Biochemist: Which surface of the target does this binder cover?

Structural biologist: A mostly helical, arginine- and lysine-rich face with hydrophobic patches, on a Nitrososphaerota topoisomerase, possibly just one domain of it. All structures and effects of mutations here are computed, not measured.

Biochemist: The target sequence is: MLVSEQEILELKEFIFQLNAIENGVVIVEGKRDSNALRKIGYTGKVLEFHRFTGMINFTDSVAKFERLIILFDRDKKGRTLTGKTIQLLQRRTKVDLTFKRKLRIITKGKIMFIEQLVSYESYLA

The starting 64-residue minibinder is: QSEEEIEEARKHVLDDMEDIVDELGDKKLAIRAYKKFLKVLKETGNAKEALKAAEKIMDDAVNQ

In silico complex, binder last:
Amino acid sequence: MLVSEQEILELKEFIFQLNAIENGVVIVEGKRDSNALRKIGYTGKVLEFHRFTGMINFTDSVAKFERLIILFDRDKKGRTLTGKTIQLLQRRTKVDLTFKRKLRIITKGKIMFIEQLVSYESYLA
Amino acid sequence: QSEEEIEEARKHVLDDMEDIVDELGDKKLAIRAYKKFLKVLKETGNAKEALKAAEKIMDDAVNQ
């Protein structure tokens, strides 16, 4: 995988901005996704959808947080989860999609699955 | 603004529209955001401002 110097710099800024959020929780689908975020330098709180027992349990559990940074995968399942999450939570807490969009732009759409971010680890060290 | 910068911003807003339709099922919102992109681009000549304005419309709708 070829990664430009500009892409590396933009991804470093992305991680810095994500780490600067004090009152937010990052939401991913599963363990491999949260591991990938850790490997590229995210140090904040992350919760995994698949640790909950379904959509209602998930949304009721996370509604207490002030800001949810949604980073589900971009495949059909991830887009469906994103949509349902917005539908059930948009009037209960802040649902933040800005980092998902930033990541798509930075990586030029090369990353379909959040776990693929692990491939950037050596460039970011 | 170069034509390349404008076309790149257009691609981003089209991707945002596809996401909105897939995730929210709201084609009218997606069209409104794209119209805003075109309007700001015509008024300012600034692709980054146009993209930002379109994305604000979509973000505001997500956090009603």

The first candidate carries D15E and D19E in helix 1. Binder Asp15 rests against target Arg104, while Asp19 forms salt bridges with target Arg74, Lys100 and Arg104. Is weaker binding predicted?

Structural biologist: Stronger, in fact, so this becomes the incumbent, the design to beat. Glu15 gains a salt bridge to Arg104, and Glu19 keeps the existing bridges while also lying against Arg104. The longer glutamates probably reach that arginine more comfortably.

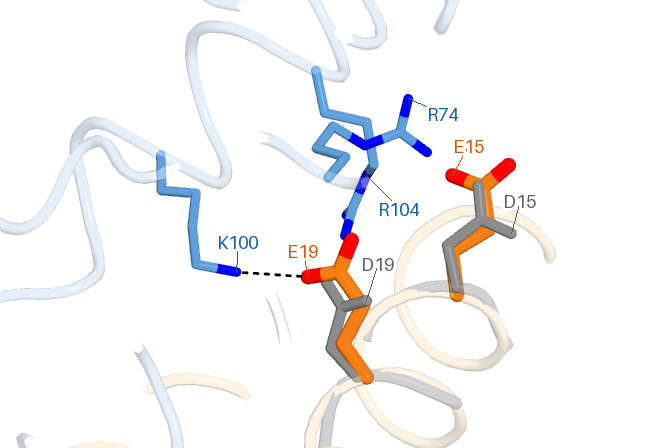
D15E and D19E, with old side chains gray, new ones orange, and target Arg74, Lys100 and Arg104 blue. Throughout, dashed lines are the polar contacts of just the one model drawn; some don't hold up in repeat predictions, and the text doesn't count them.

Biochemist: Is A9Q worth making? Binder Ala9, in helix 1, has no lasting contact with the target.

Structural biologist: Probably, yes: a gain is predicted, and it is kept. Gln9 makes no lasting contact either, so the contacts don't explain it.

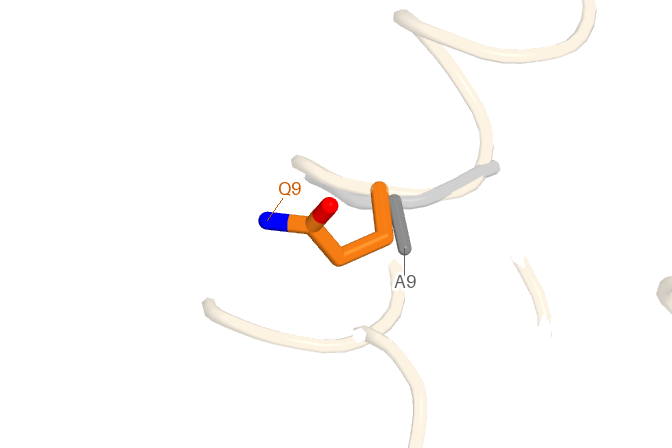
A9Q, with no target residue close enough to draw.

Biochemist: Binder His12, in helix 1, makes a backbone hydrogen bond to target Arg104 and leans on Ile105. Does H12N weaken predicted binding?

Structural biologist: Yes, greatly. Asn12 keeps those contacts, but binder Glu19 loses its packing against target Arg104, as does binder Val62 against target Ile86 and Val95. In this background, the wider interface seems to loosen.

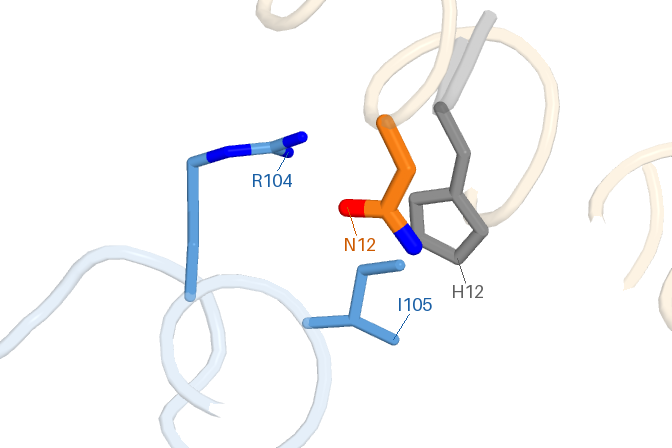
H12N beside target Arg104 and Ile105.

Biochemist: In helix 3, binder Glu55 lies against target Arg101. Would E55H help or hurt?

Structural biologist: Hurt badly, the prediction says. His55 still meets Arg101, but binder Asp16 and Glu19 stop nestling against target Arg101 and Arg104, respectively. Histidine may fit poorly among its present neighbours.

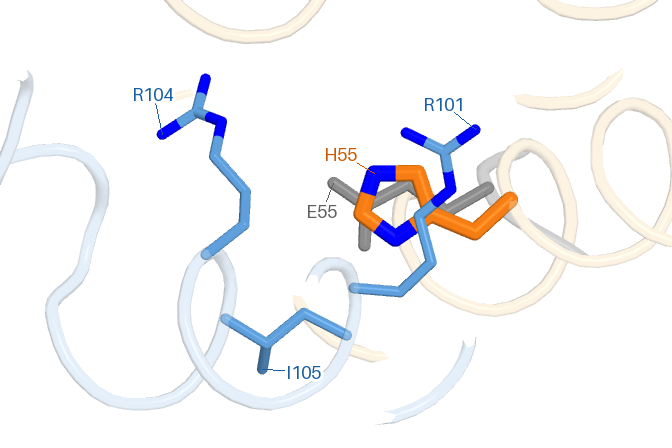
E55H near target Arg101, Arg104 and Ile105, with the old binder laid onto the new pose.

Biochemist: Binder Asp22 pairs with target Arg79; Glu23 touches target Arg79 and Thr82 and pairs with Lys100; terminal Gln64 hydrogen-bonds to target Arg91. Do D22Q, E23T and Q64E together enhance modelled affinity?

Structural biologist: No, it is sharply diminished in the model. Gln22 hydrogen-bonds to Arg79 and Thr23 still touches Arg79 and Thr82, but the salt bridges vanish, and Glu64 only grazes target Gln90 and Arg91. Losing helix 1 acids is a plausible cause, though no mutation is isolated.

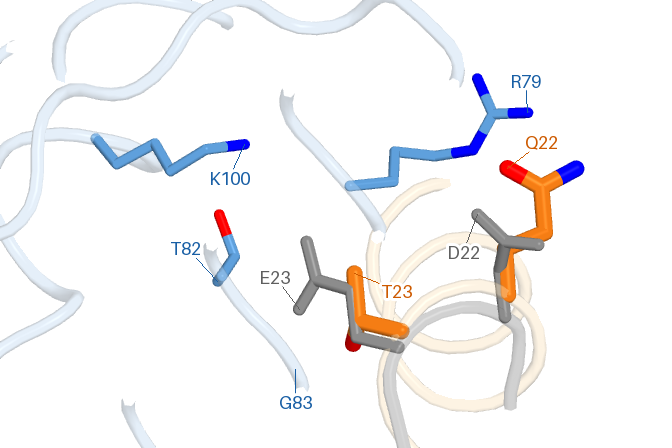
D22Q and E23T with target Arg79, Thr82, Gly83 and Lys100.

Biochemist: What is the expected effect of H12Y, replacing the histidine that meets target Arg104 and Ile105?

Structural biologist: It is expected to diminish binding severely. The candidate cannot be placed reliably on the target, so there are no contacts to explain why.

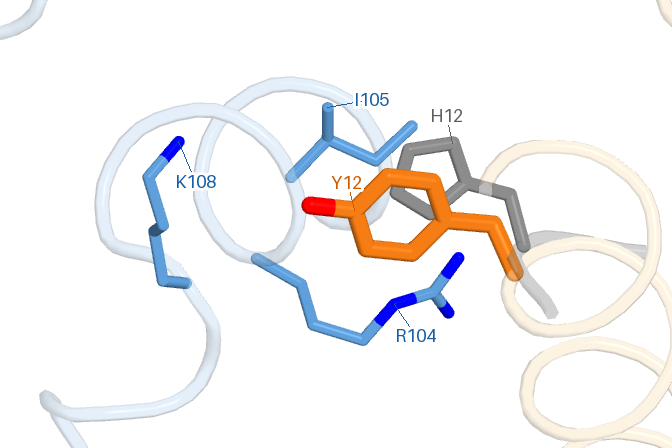
H12Y laid onto the earlier design's pose, near target Arg104, Ile105 and Lys108.

Biochemist: The incumbent's Glu19 bridges to target Lys100 and Arg104 and lies along the latter. Might the reversal E19D make a weaker binder?

Structural biologist: Yes, it is predicted to be weaker. Asp19 keeps the bridges but loses the packing, suggesting that glutamate's extra methylene contributes something beyond charge.

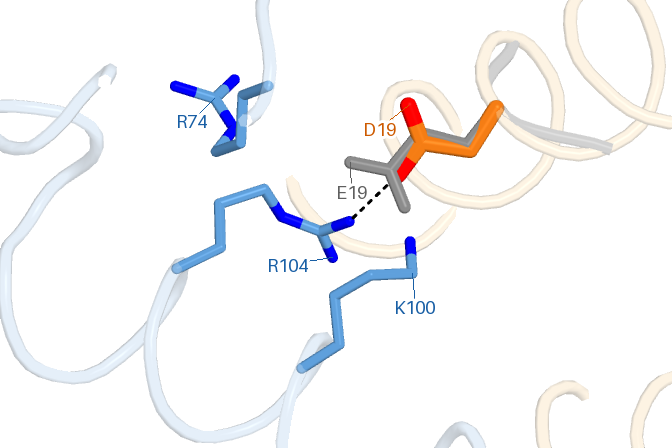
E19D with target Arg74, Lys100 and Arg104.

Biochemist: Binder Asp59, in helix 3, forms a salt bridge with target Arg101. Is D59Y worthwhile?

Structural biologist: Probably not; binding is predicted to fall steeply, and no trustworthy arrangement emerges. Replacing the arginine's charge partner with a bulky neutral ring may be responsible.

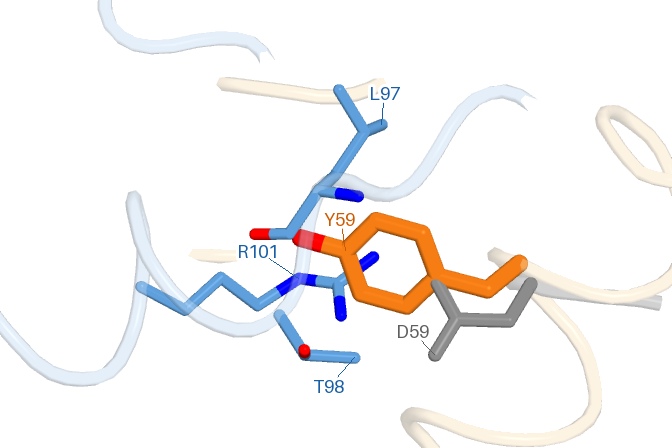
D59Y laid onto the earlier design's pose, near target Leu97, Thr98 and Arg101.

Biochemist: Does E49K with E55H weaken binding? Both lie in helix 3, Glu49 without a regular target partner and Glu55 against target Arg101.

Structural biologist: It does, by prediction. Lys49 finds no partner, His55 stays against Arg101, and binder Glu19 again loses its packing on target Arg104. That echoes E55H alone and may share its cause.

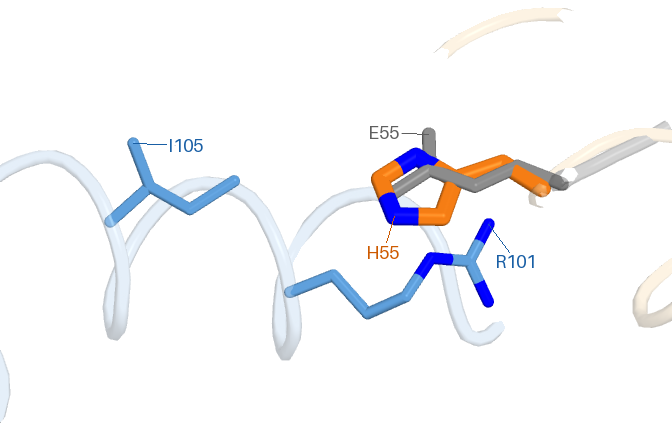
E55H beside target Arg101 and Ile105.

Biochemist: Would H12N with D60E help or hurt? His12 meets target Arg104 and Ile105, whereas binder Asp60, in helix 3, has no persistent contact.

Structural biologist: Hurt, with a large computed loss. The binder's placement is too uncertain to interpret. H12N alone already fares badly in this incumbent, so D60E cannot be singled out.

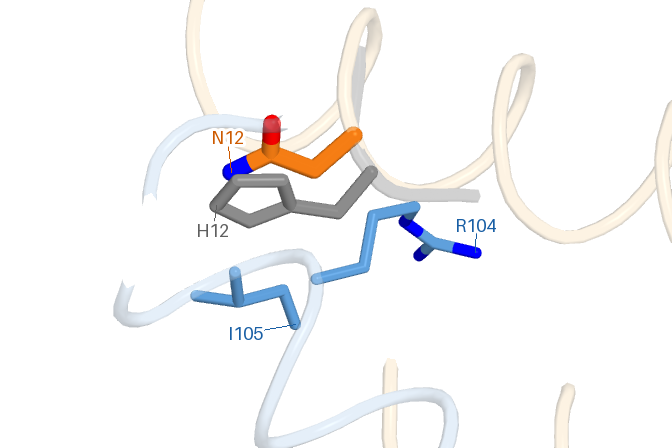
H12N laid onto the earlier design's pose, beside target Arg104 and Ile105.

Biochemist: Binder Val62, in helix 3, nestles against target Ile86, Val95 and Leu97, with a backbone hydrogen bond to Gln90. Does V62Y, plus H12W at the Arg104 and Ile105 contact, enhance affinity?

Structural biologist: No, predicted affinity is diminished. The binder shifts: Trp12 spreads over target Arg104, Ile105, Lys108 and Gly109, while Tyr62 meets Leu97 and Arg101. New salt bridges reach target Lys76 and Arg79, but binder Glu19 lets go of Arg104. The larger rings may not fit the original seating.

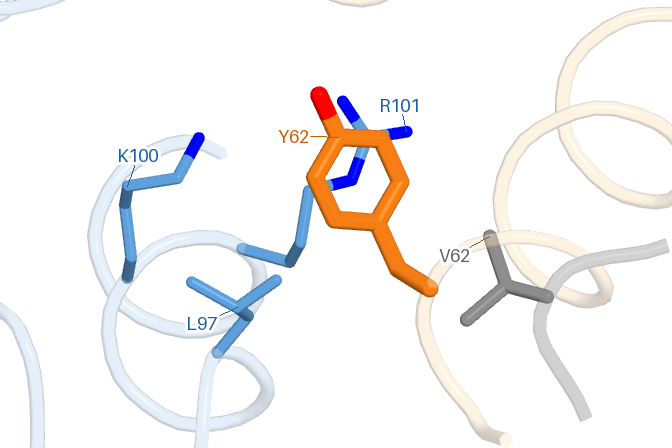
V62Y near target Leu97, Lys100 and Arg101, with the old binder laid onto the new pose.

Biochemist: What should I expect from V62Y with Q64E, changing the valine on that hydrophobic patch and the glutamine bonded to target Arg91?

Structural biologist: Much poorer binding is expected. The binder shifts again, Tyr62 sits against target Leu97 and Arg101, Glu64 has no stable partner, and binder His12 trades target Ile105 for Lys108. Both tyrosine candidates move, hinting that the patch prefers something compact, although V62Y never appears alone.

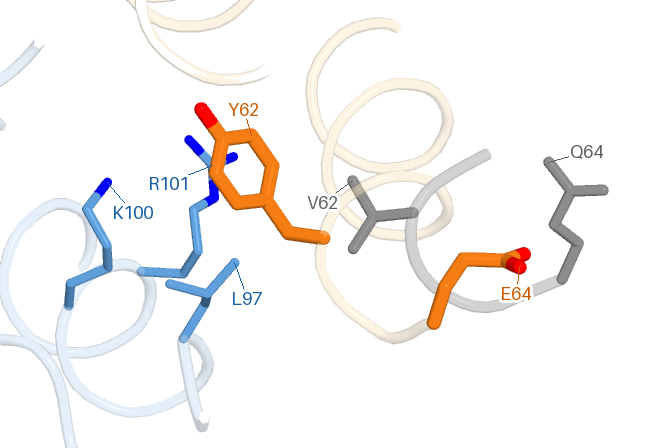
V62Y and Q64E with target Leu97, Lys100 and Arg101, the old binder laid onto the new pose.

Biochemist: Would H12N, V13A and E19D make a weaker binder? In helix 1, His12 meets target Arg104 and Ile105, Val13 has no regular contact, and Glu19 pairs with target Lys100 and Arg104.

Structural biologist: Yes, weaker in the prediction. Asn12 retains the contacts, Ala13 adds none, and Asp19 pairs with target Arg79 and Arg104. Binder Glu8 gains a bridge to target Lys108, while binder Asp16 leaves Arg101. H12N and E19D each set this incumbent back separately, so both may contribute.

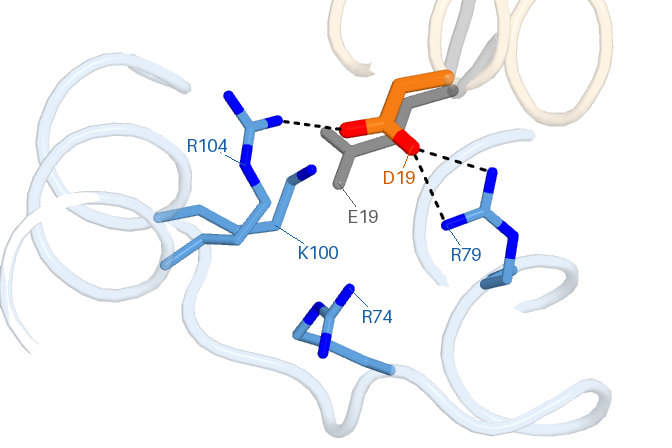
E19D with target Arg74, Arg79, Lys100 and Arg104.

Biochemist: Are A33I, E55H and M58I worth combining? Binder Ala33, in helix 2, has no sustained target contact; in helix 3, Glu55 rests on target Arg101 and Met58 just brushes it.

Structural biologist: Probably, yes. A gain is predicted, making this the incumbent. His55 now hydrogen-bonds to Arg101 as well as resting on it, though binder Asp16 loses its packing there. Ile33 stays off the target and Ile58 only brushes Arg101. Since E55H alone does badly, one or both isoleucines may adjust the binder's fold to suit the histidine.

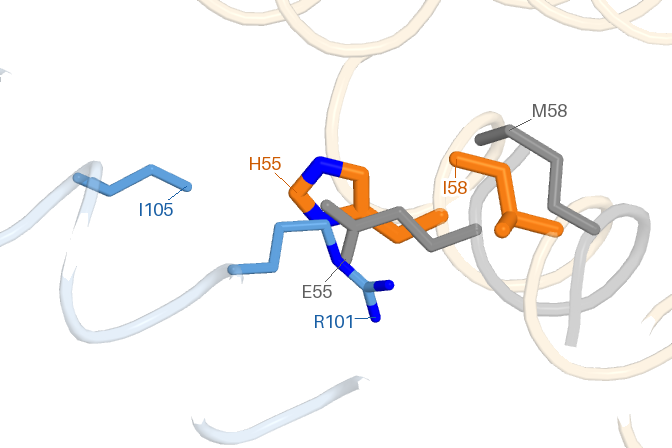
E55H and M58I beside target Arg101 and Ile105.

Biochemist: Does I6V weaken binding? Binder Ile6, early in helix 1, makes no consistent target contact.

Structural biologist: No, modelled binding looks unaffected, and the incumbent stays. Val6 is equally uninvolved, which probably explains why losing a methyl group matters little.

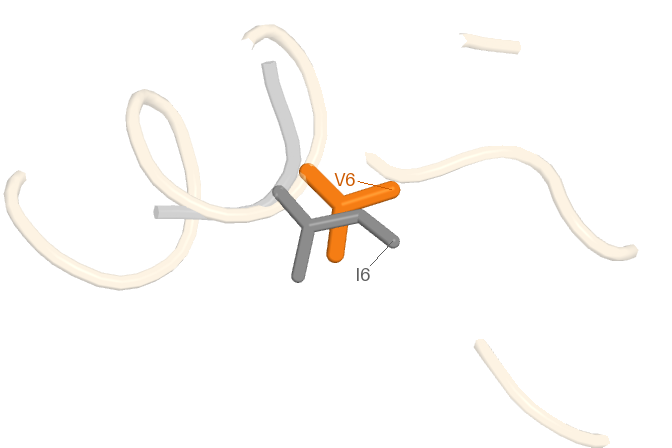
I6V, with no target residue near enough to show.

Biochemist: Would H12N help or hurt this incumbent? His12 still has its backbone bond to target Arg104 and touches Ile105.

Structural biologist: Help, according to the prediction, so it is carried forward. Asn12 makes the same contacts, so they don't explain the reversal. What differs from the earlier H12N candidate is A33I, E55H and M58I, which may steady the interface enough to accommodate asparagine.

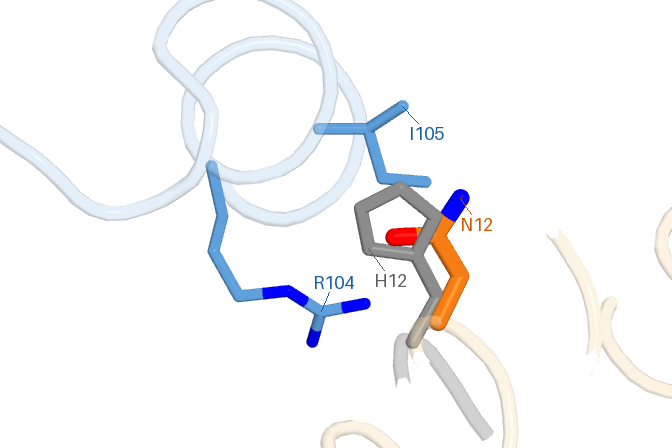
H12N next to target Arg104 and Ile105.

Biochemist: With Asn12 in place and binder Ile6 still off the interface, does I6V enhance affinity?

Structural biologist: No, computed affinity is comparable, so Ile6 remains. Val6 again lacks a target partner, the likely reason for the indifference.

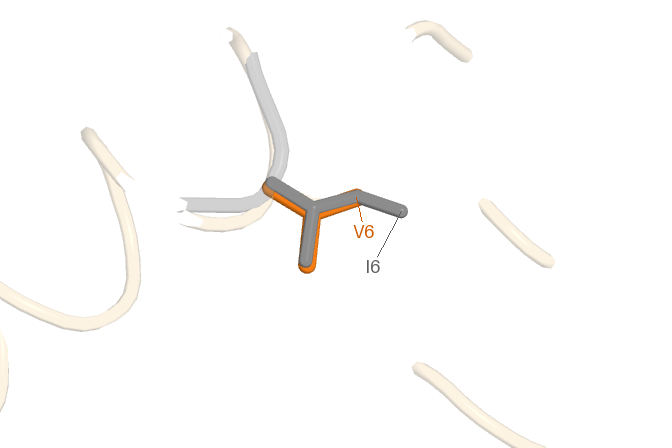
I6V, with no target residue within drawing range.

Biochemist: Which design is best overall?

Structural biologist: The one carrying A9Q, H12N, D15E, D19E, A33I, E55H and M58I, predicted to bind far better than the start, with a confidently modelled interface. Its sequence is: QSEEEIEEQRKNVLEDMEEIVDELGDKKLAIRIYKKFLKVLKETGNAKEALKAAHKIIDDAVNQ

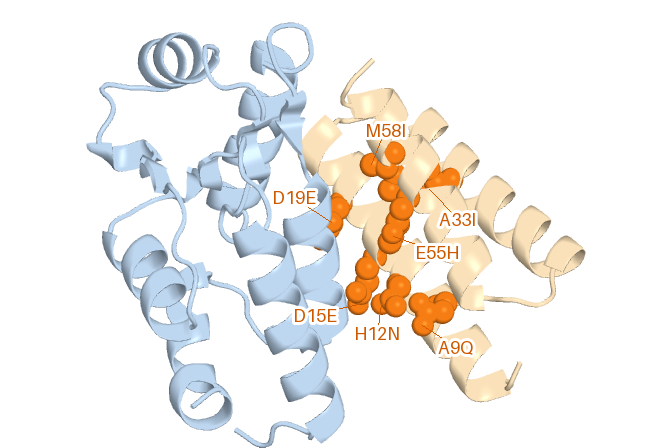
The final complex, with the target pale blue, the binder pale orange, and side chains that differ from the start as orange spheres.

Biochemist: So what does this target want from a binder?

Structural biologist: The predictions favor acids along helix 1: Glu8 for target Lys108, Glu15 and Asp16 for Arg104, Asp22 for Arg79, and Glu23 for Lys100. At binder position 19 they prefer glutamate, long enough to lie along Arg104 while pairing with it and Lys100. Helix 3 holds target Arg101 through Asp59 and His55. Binder Leu24 and Val62 supply aliphatic cover for target Ile86, Val95 and Leu97, and binder Asn63 hydrogen-bonds to Val95's backbone.

They disfavor candidates that remove the acids at binder positions 22 and 23, or put large aromatics at 12, 59 or 62, though some of that evidence comes from combined mutations. His55 and Asn12 are favored only in designs containing Ile33 and Ile58, so avoid transferring either without that background.